User: The target is a nucleotidyltransferase from Cyanophyceae.

Target sequence: MRDYTERLKDIQEAITDIEKYAVRGEKAFFENELIQVWIIHHLQIIGEASSTIPESFTRLHSEIPWQDMKDFRNLVVHEYFRVNLDTVWSITQEEIPDLKQKINQILL

Starting minibinder: DIKEILEIIEKIFDILAEMLEEVEEKMRSKKGSEEDKEELKKLKFALIAIMAELLRIYKILKRMLEEAQ

Here is the predicted structure of the unmutated complex.
């Protein structure tokens, strides 16, 4: 219960893990199944961690896109074989950097 | 036949994904030594690598099935 800070740290760590391979670029992501599975897995971690944070905390931090994070899991839960890789890549480039900054600000 | 092989690959992948979730849960439990956590990290990488190879094989077989039709 007091450990939603630990869930935020789990999200922060998963973002770092995504960045390790996202920095290799778009071509590498679309051509390398290892990178695809790695990134998809860590998006699932973010979604799962965010879903366990109580509303009493999430209401106090509306700057964080809690619903978008929960949707990360729904995006990929229907199997790695059918996930839209363009959507996954877009999330890593357009949503993850903003989320990183906001999570880091809370965890100062 | 290729369809049966694809179904088997999907089942194996699901099992590996469940194992990966269990590994992540154990890593989050905060129990165990640093050596235990390092072994869990090695297992995580191994599971992801196997899943990636299965995904690659799946894509190849799926393409072969589509060409045979």
């Amino acid at each position: 219960m007091r450990d939603y800070t630990e869930r935020l740290k789990d999200i922060q760590e998963a973002i770092t893990d995504i960045e390790k391979y996202a920095v290799r670029g778009e071509k590498a992501f679309f051509e390398n199944e290892l990178i695809q599975v790695w990134i998809i897995h860590h998006l699932q971690i973010i979604g799962e961690a965010s879903s366990t944070i109580p509303e009493s905390f999430t209401r106090l931090h509306s700057e964080i896109p809690w619903q978008d994070m929960k949707d990360f899991r729904n995006l990929v839960v229907h199997e790695y074989f059918r996930v839209n890789l363009d959507t996954v890549w877009s999330i890593t480039q357009e949503e993850i950097p903003d989320l990183k900054q906001k999570i880091n600000q809370i965890l100062l | 036949d290729i369809k049966e092989i694809l179904e088997i690959i999907e089942k194996i992948f699901d099992i590996l994904a469940e194992m990966l979730e269990e590994v992540e849960e154990k890593m989050r439990s905060k129990k165990g030594s640093e050596e235990d956590k390092e072994e869990l990290k090695k297992l995580k990488f191994a599971l992801i690598a196997i899943m990636a190879e299965l995904l690659r094989i799946y894509k190849i077989l799926k393409r072969m099935l589509e060409e045979a039709q």

All structures here are computer models, and the effects on binding are predicted from them, not measured. What does F13Y+A52R do?

Model: It ranks far worse than the starting design. Binder Phe13 originally rests against target Tyr80 and Phe81, and binder Ala52 against target Glu33 and Leu34. The variant has no reliable placement, so its contacts are unknown. Arginine may be too bulky, but either mutation could be responsible.

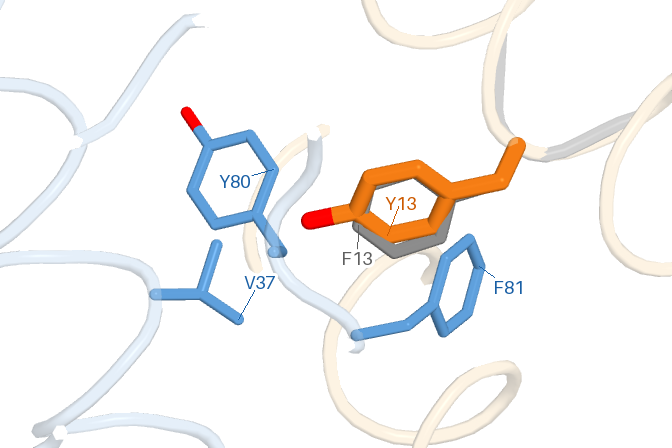
F13Y overlaid on the starting pose near target Val37, Tyr80 and Phe81, with the old side chain gray, the new one orange and target residues blue. In every panel, a dashed line is a polar contact in that particular model; the discussion ignores those that don't recur across predictions.

User: And F13H+F45L+A52I?

Model: This is computed to be highly unfavorable. It alters the same two sites plus binder Phe45, which lies against target Trp38. No convincing complex emerges to separate the effects.

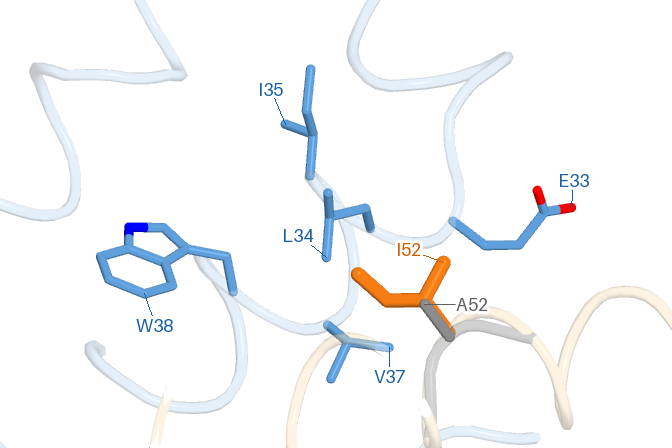
A52I overlaid on the starting pose, near target Glu33, Leu34 and Val37.

User: What about F13A+F45K+I48Q?

Model: It ranks far worse, with no dependable binding mode. Binder Phe13, Phe45 and Ile48 cover target Tyr80, Phe81, Trp38 and Val37 between them. Shrinking one and making the others polar probably removes too much hydrophobic surface.

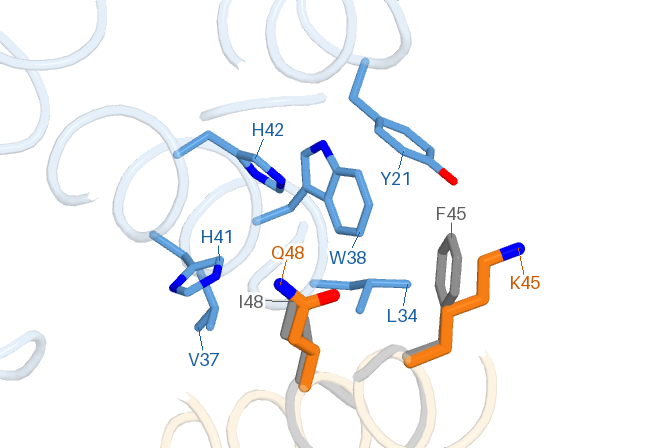
I48Q and F45K overlaid on the starting pose, near target Val37 and Trp38.

User: A52H alone?

Model: That is predicted to be strongly deleterious. This single mutation leaves the binder's placement uncertain, suggesting that the space alanine occupies beside target Glu33 and Leu34 cannot hold a ring.

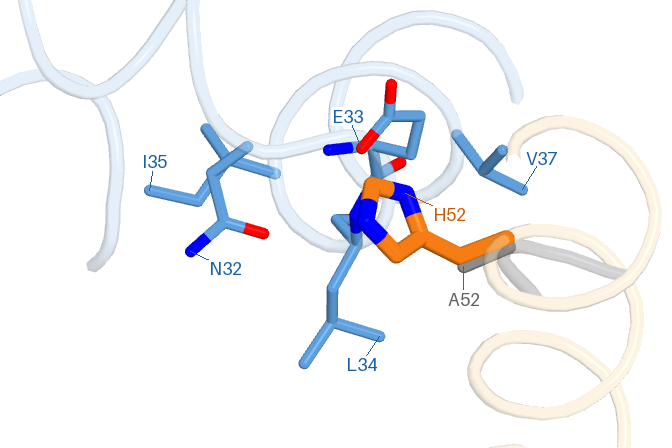
A52H overlaid on the starting pose, near target Glu33 and Leu34.

User: How does M51F fare?

Model: The modelled interface deteriorates sharply. Like the methionine, binder Phe51 touches target Val37 and Tyr80, but binder Phe13 loses contact with Tyr80. A rigid ring may disturb packing that flexible methionine accommodates.

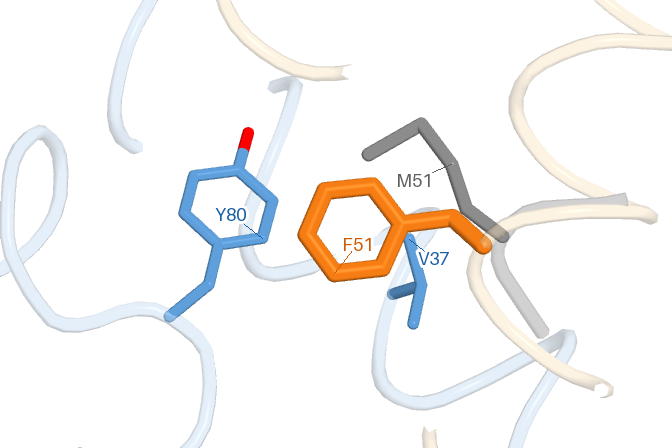
M51F beside target Val37 and Tyr80.

User: What happens with F45Y+A52S+R56H?

Model: It ranks worse. Binder Tyr45 keeps the contact with target Trp38, and binder Ser52 those with Glu33 and Leu34. Binder His56 touches Glu33 as arginine did, adding a hydrogen bond. However, binder Ile48 loses target Val37. The contacts single out no culprit.

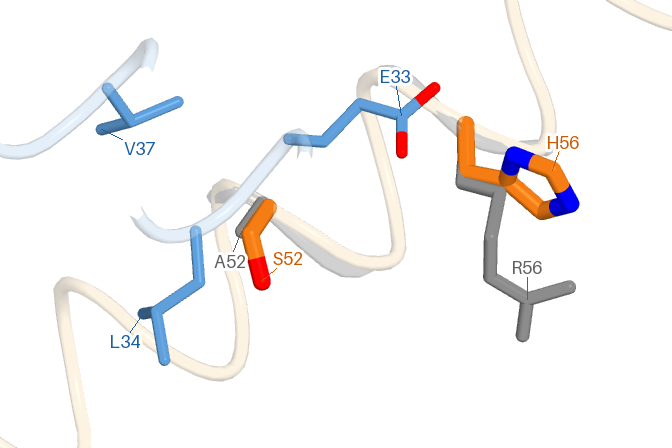
A52S and R56H near target Glu33, Leu34 and Val37.

User: And E24D?

Model: It is predicted to be harmful. Binder Asp24 retains glutamate's hydrogen bond to target His41 but no longer packs against His41 or Ile45, presumably because it is one carbon shorter. A new salt bridge from binder Arg28 to target Asp10 does not compensate.

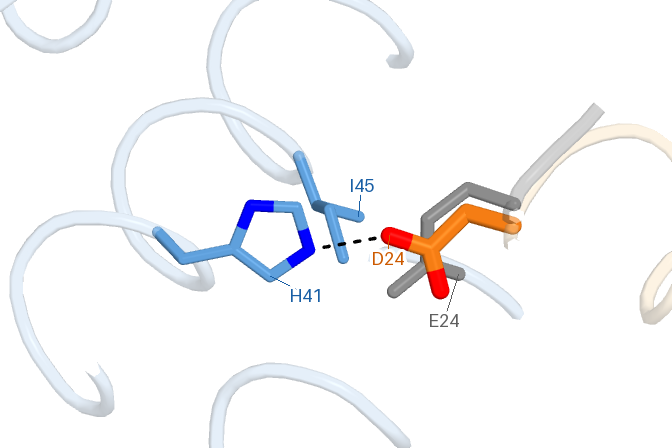
E24D beside target His41 and Ile45.

User: What does R56K do?

Model: It ranks better and becomes the current lead. Binder Lys56 lies against target Glu33 just as arginine did, while binder Met51 loses target Tyr80. The contacts don't explain the gain, though a slimmer positive side chain may fit more easily.

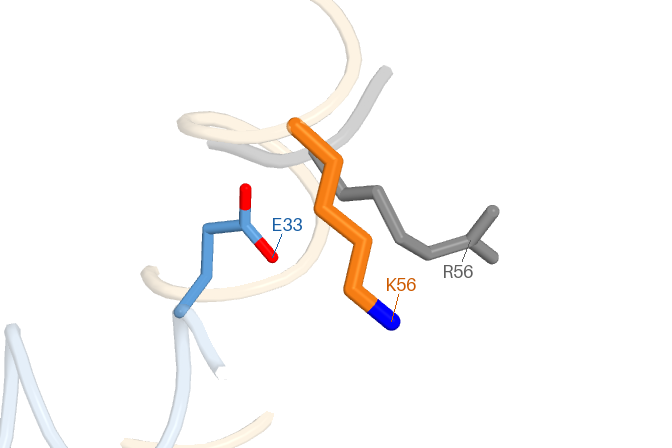
R56K beside target Glu33.

User: How about A17H+E25R+A52G?

Model: The modelled interface improves, and all three mutations join R56K in the current lead. Where alanine had no consistent contact, binder His17 hydrogen-bonds to target Gln44 and touches Val76. Binder position 25 has no stable contact before or after, and binder Gly52 only grazes target Glu33, Leu34 and Val37. The histidine is a plausible contributor, but its effect is not isolated.

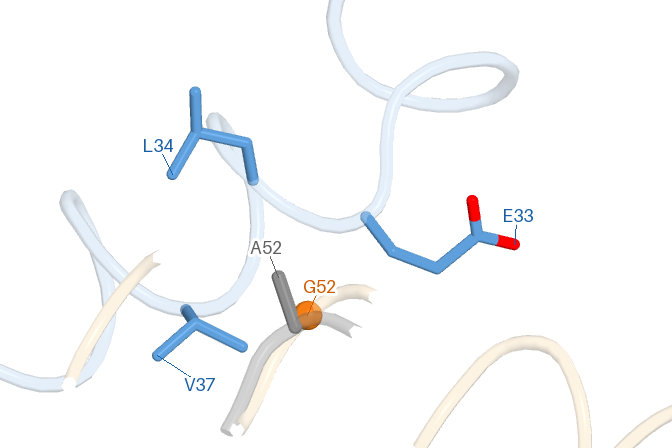
A52G near target Glu33, Leu34 and Val37.

User: And I48L+L55Q?

Model: The pair ranks far worse than the current lead. Binder Leu48 keeps target Val37 and Trp38 but trades Leu34 for His41. Binder Gln55 gives up leucine's contact with target Phe81 and hydrogen-bonds to Glu33, Gln36 and Tyr80. Binder Glu21 swaps its bond to target Gln44 for a salt bridge with Arg73. The new bonds may not repay the cost of pulling polar groups out of water.

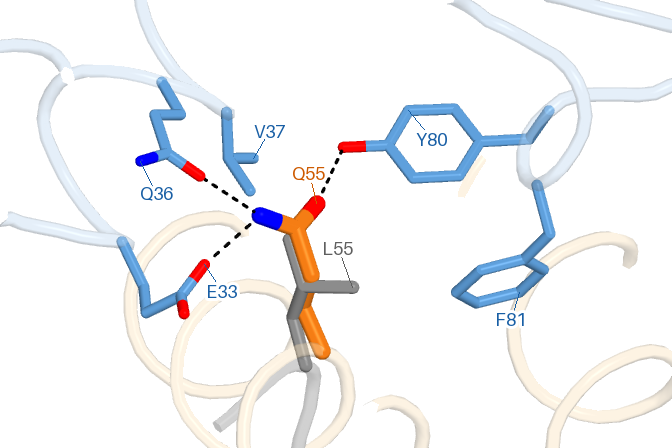
L55Q among target Glu33, Gln36, Tyr80 and Phe81.

User: What about F13L+E21R+R28Y?

Model: This is computed to be very unfavorable. Binder Leu13 keeps target Phe81 but loses Tyr80. Binder Arg21 touches target Val77, yet forfeits the Gln44 hydrogen bond and replaces a like-charge neighbor, Glu48, with another, Arg73. Binder Tyr28 cannot keep the salt bridge to target Asp10. Any of these could contribute.

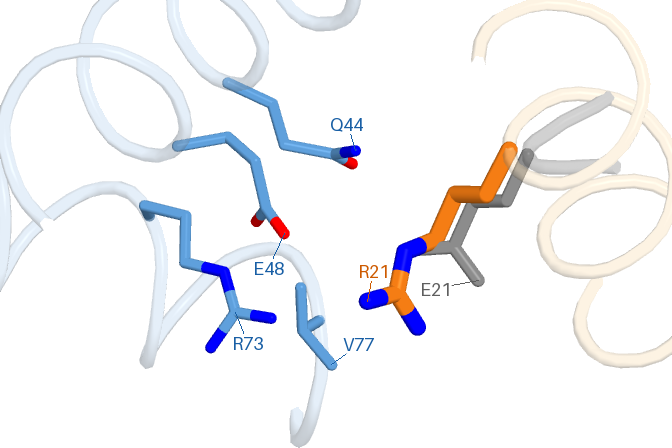
E21R among target Gln44, Glu48, Arg73 and Val77.

User: L20F+F45L+K56Y?

Model: It ranks far worse, and no trustworthy complex forms in the model. In the current lead, binder Leu20 meets target His41, binder Lys56 meets Glu33, and binder Phe45 only brushes Tyr21, Leu34 and Trp38. The new rings might cause crowding, but the cause is unresolved.

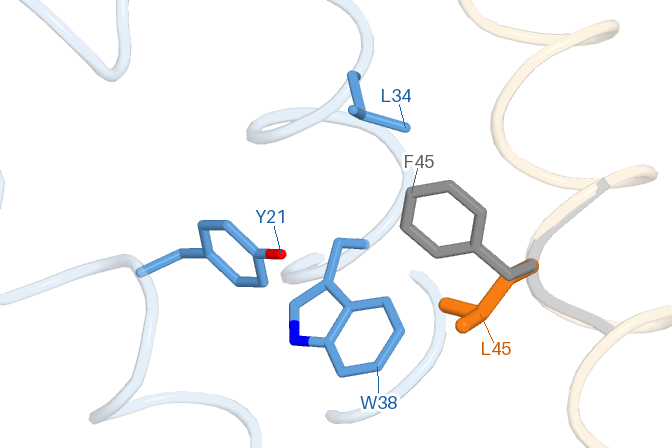
F45L overlaid on the current lead's pose, near target Tyr21, Leu34 and Trp38.

User: How does F13A+K59G do?

Model: It is predicted to be severely harmful, with the binder's position unclear. The mutations remove the binder's ring against target Tyr80 and Phe81, along with the lysine that forms a salt bridge to target Glu33 and a hydrogen bond to Gln36. Glycine may also loosen the helix.

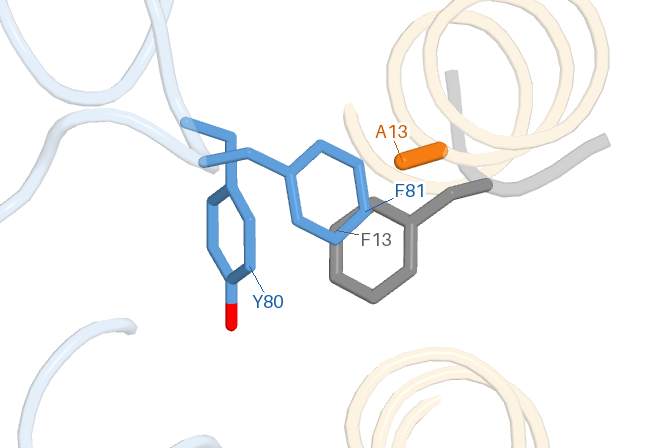
F13A with target Tyr80 and Phe81.

User: And E24V+L55F?

Model: The modelled interface deteriorates greatly. Binder Val24 cannot hydrogen-bond to target His41 and hardly reaches it or Ile45. Binder Phe55 touches target Glu33 and Phe81, as leucine did. The loss at 24 fits the E24D result, although the bulkier ring could also matter.

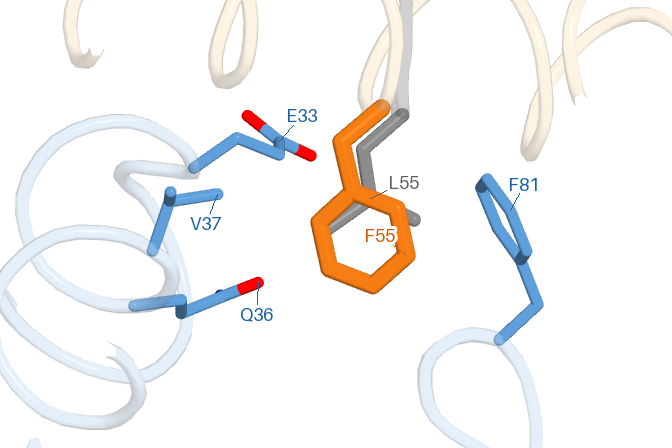
L55F near target Glu33, Gln36, Val37 and Phe81.

User: What does E21Q+K59N do?

Model: It is predicted to be beneficial, so both mutations enter the current lead. Binder Gln21 keeps the hydrogen bond to target Gln44, gains contact with Val77 and no longer puts a negative charge near Glu48. Binder Asn59 hydrogen-bonds to target Glu33, giving up lysine's salt bridge and its bond to Gln36. Binder Ile48 also loses target Val37, and binder Leu55 loses Phe81. Relief of repulsion may outweigh these losses, though neither mutation is tested alone.

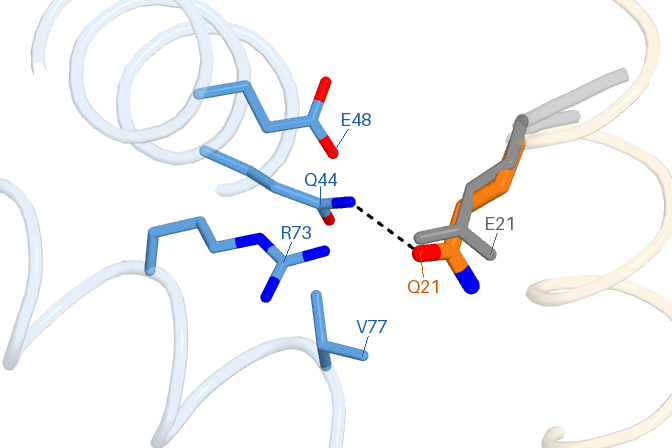
E21Q among target Gln44, Glu48, Arg73 and Val77.

User: How about F13L+M27I?

Model: This variant ranks worse. Binder Leu13 loses target Tyr80 and scarcely reaches Phe81, while binder position 27 has no lasting contact either way. Binder His17 and Gln21 both lose their bonds to target Gln44, hinting that the ring at 13 helps seat the first helix.

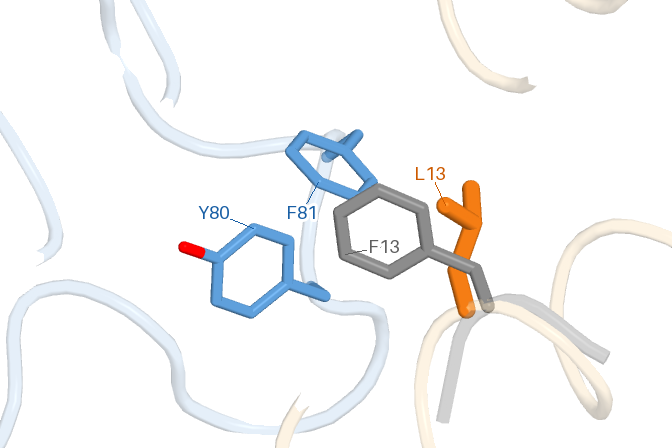
F13L beside target Tyr80 and Phe81.

User: And E10K+K44E?

Model: The pair is predicted to be neutral and is not kept. Binder Lys10 touches target Phe81 as glutamate did. Binder Glu44 hydrogen-bonds to target His41, whereas lysine only skimmed His41 and His42, and binder Leu55 regains Phe81. These additions bring no clear net gain.

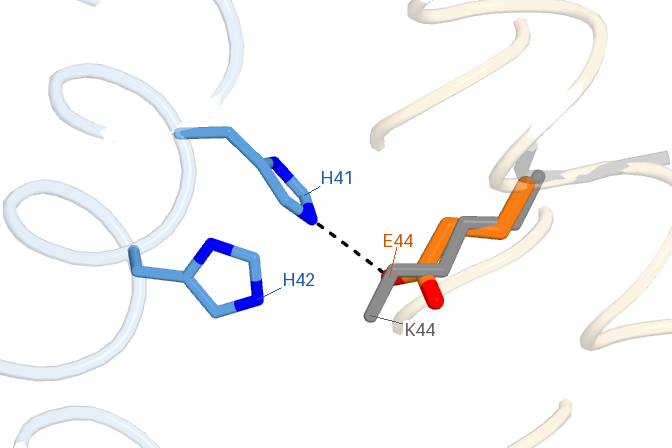
K44E near target His41 and His42.

User: E10V?

Model: It is predicted to be harmless but no help, so the current lead stays. Binder Val10 still lies against target Phe81, suggesting that this contact needs no particular charge.

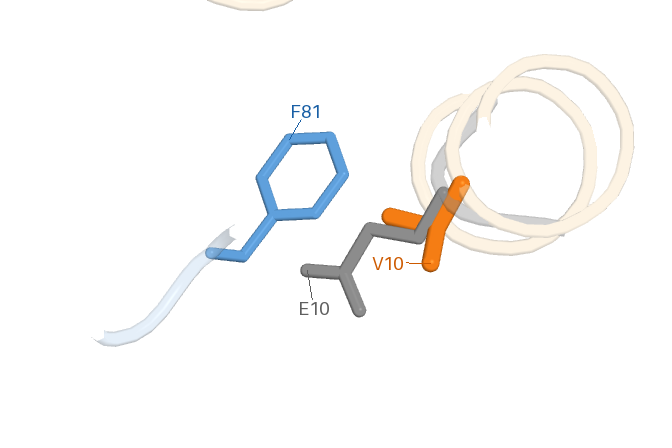
E10V beside target Phe81.

User: Which design is best overall, and what does this target want?

Model: The best carries A17H+E21Q+E25R+A52G+R56K+K59N. It ranks far better than the start, and its interface is predicted with confidence.

Final sequence: DIKEILEIIEKIFDILHEMLQEVERKMRSKKGSEEDKEELKKLKFALIAIMGELLKIYNILKRMLEEAQ

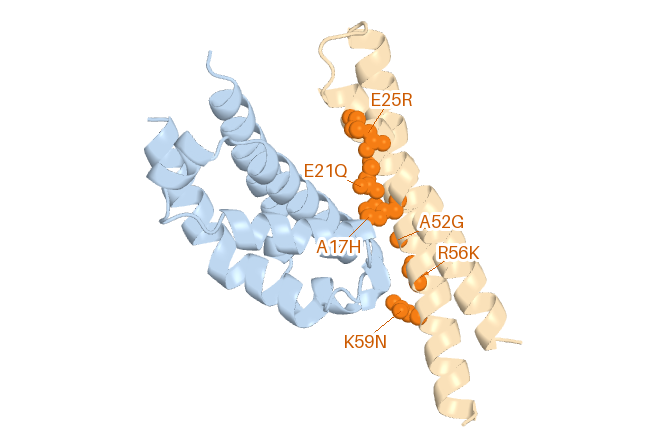
The final complex, with the target pale blue, the binder pale orange and side chains that differ from the start as orange spheres.

On the binder's first helix, the predictions favor Phe13 against target Tyr80 and Phe81; every variant replacing it ranks worse, though always alongside other mutations. They favor His17 and neutral Gln21 bonding to target Gln44, with Leu20 and the full-length Glu24 against target His41. Binder position 10 appears tolerant.

On the second helix, they favor hydrophobic Phe45 and Ile48 at target Trp38, flexible Met51 at target Val37, and Tyr58, never varied, at target Phe81. Binder position 52 appears to need a tiny side chain or none, while Leu55, Lys56 and Asn59 gather around target Glu33.

The predictions argue against bulk at binder position 52, a ring at 51 and shortening at 24. More tentatively, they discourage charge at 21, between target Glu48 and Arg73, and trading hydrophobic packing for extra hydrogen bonds.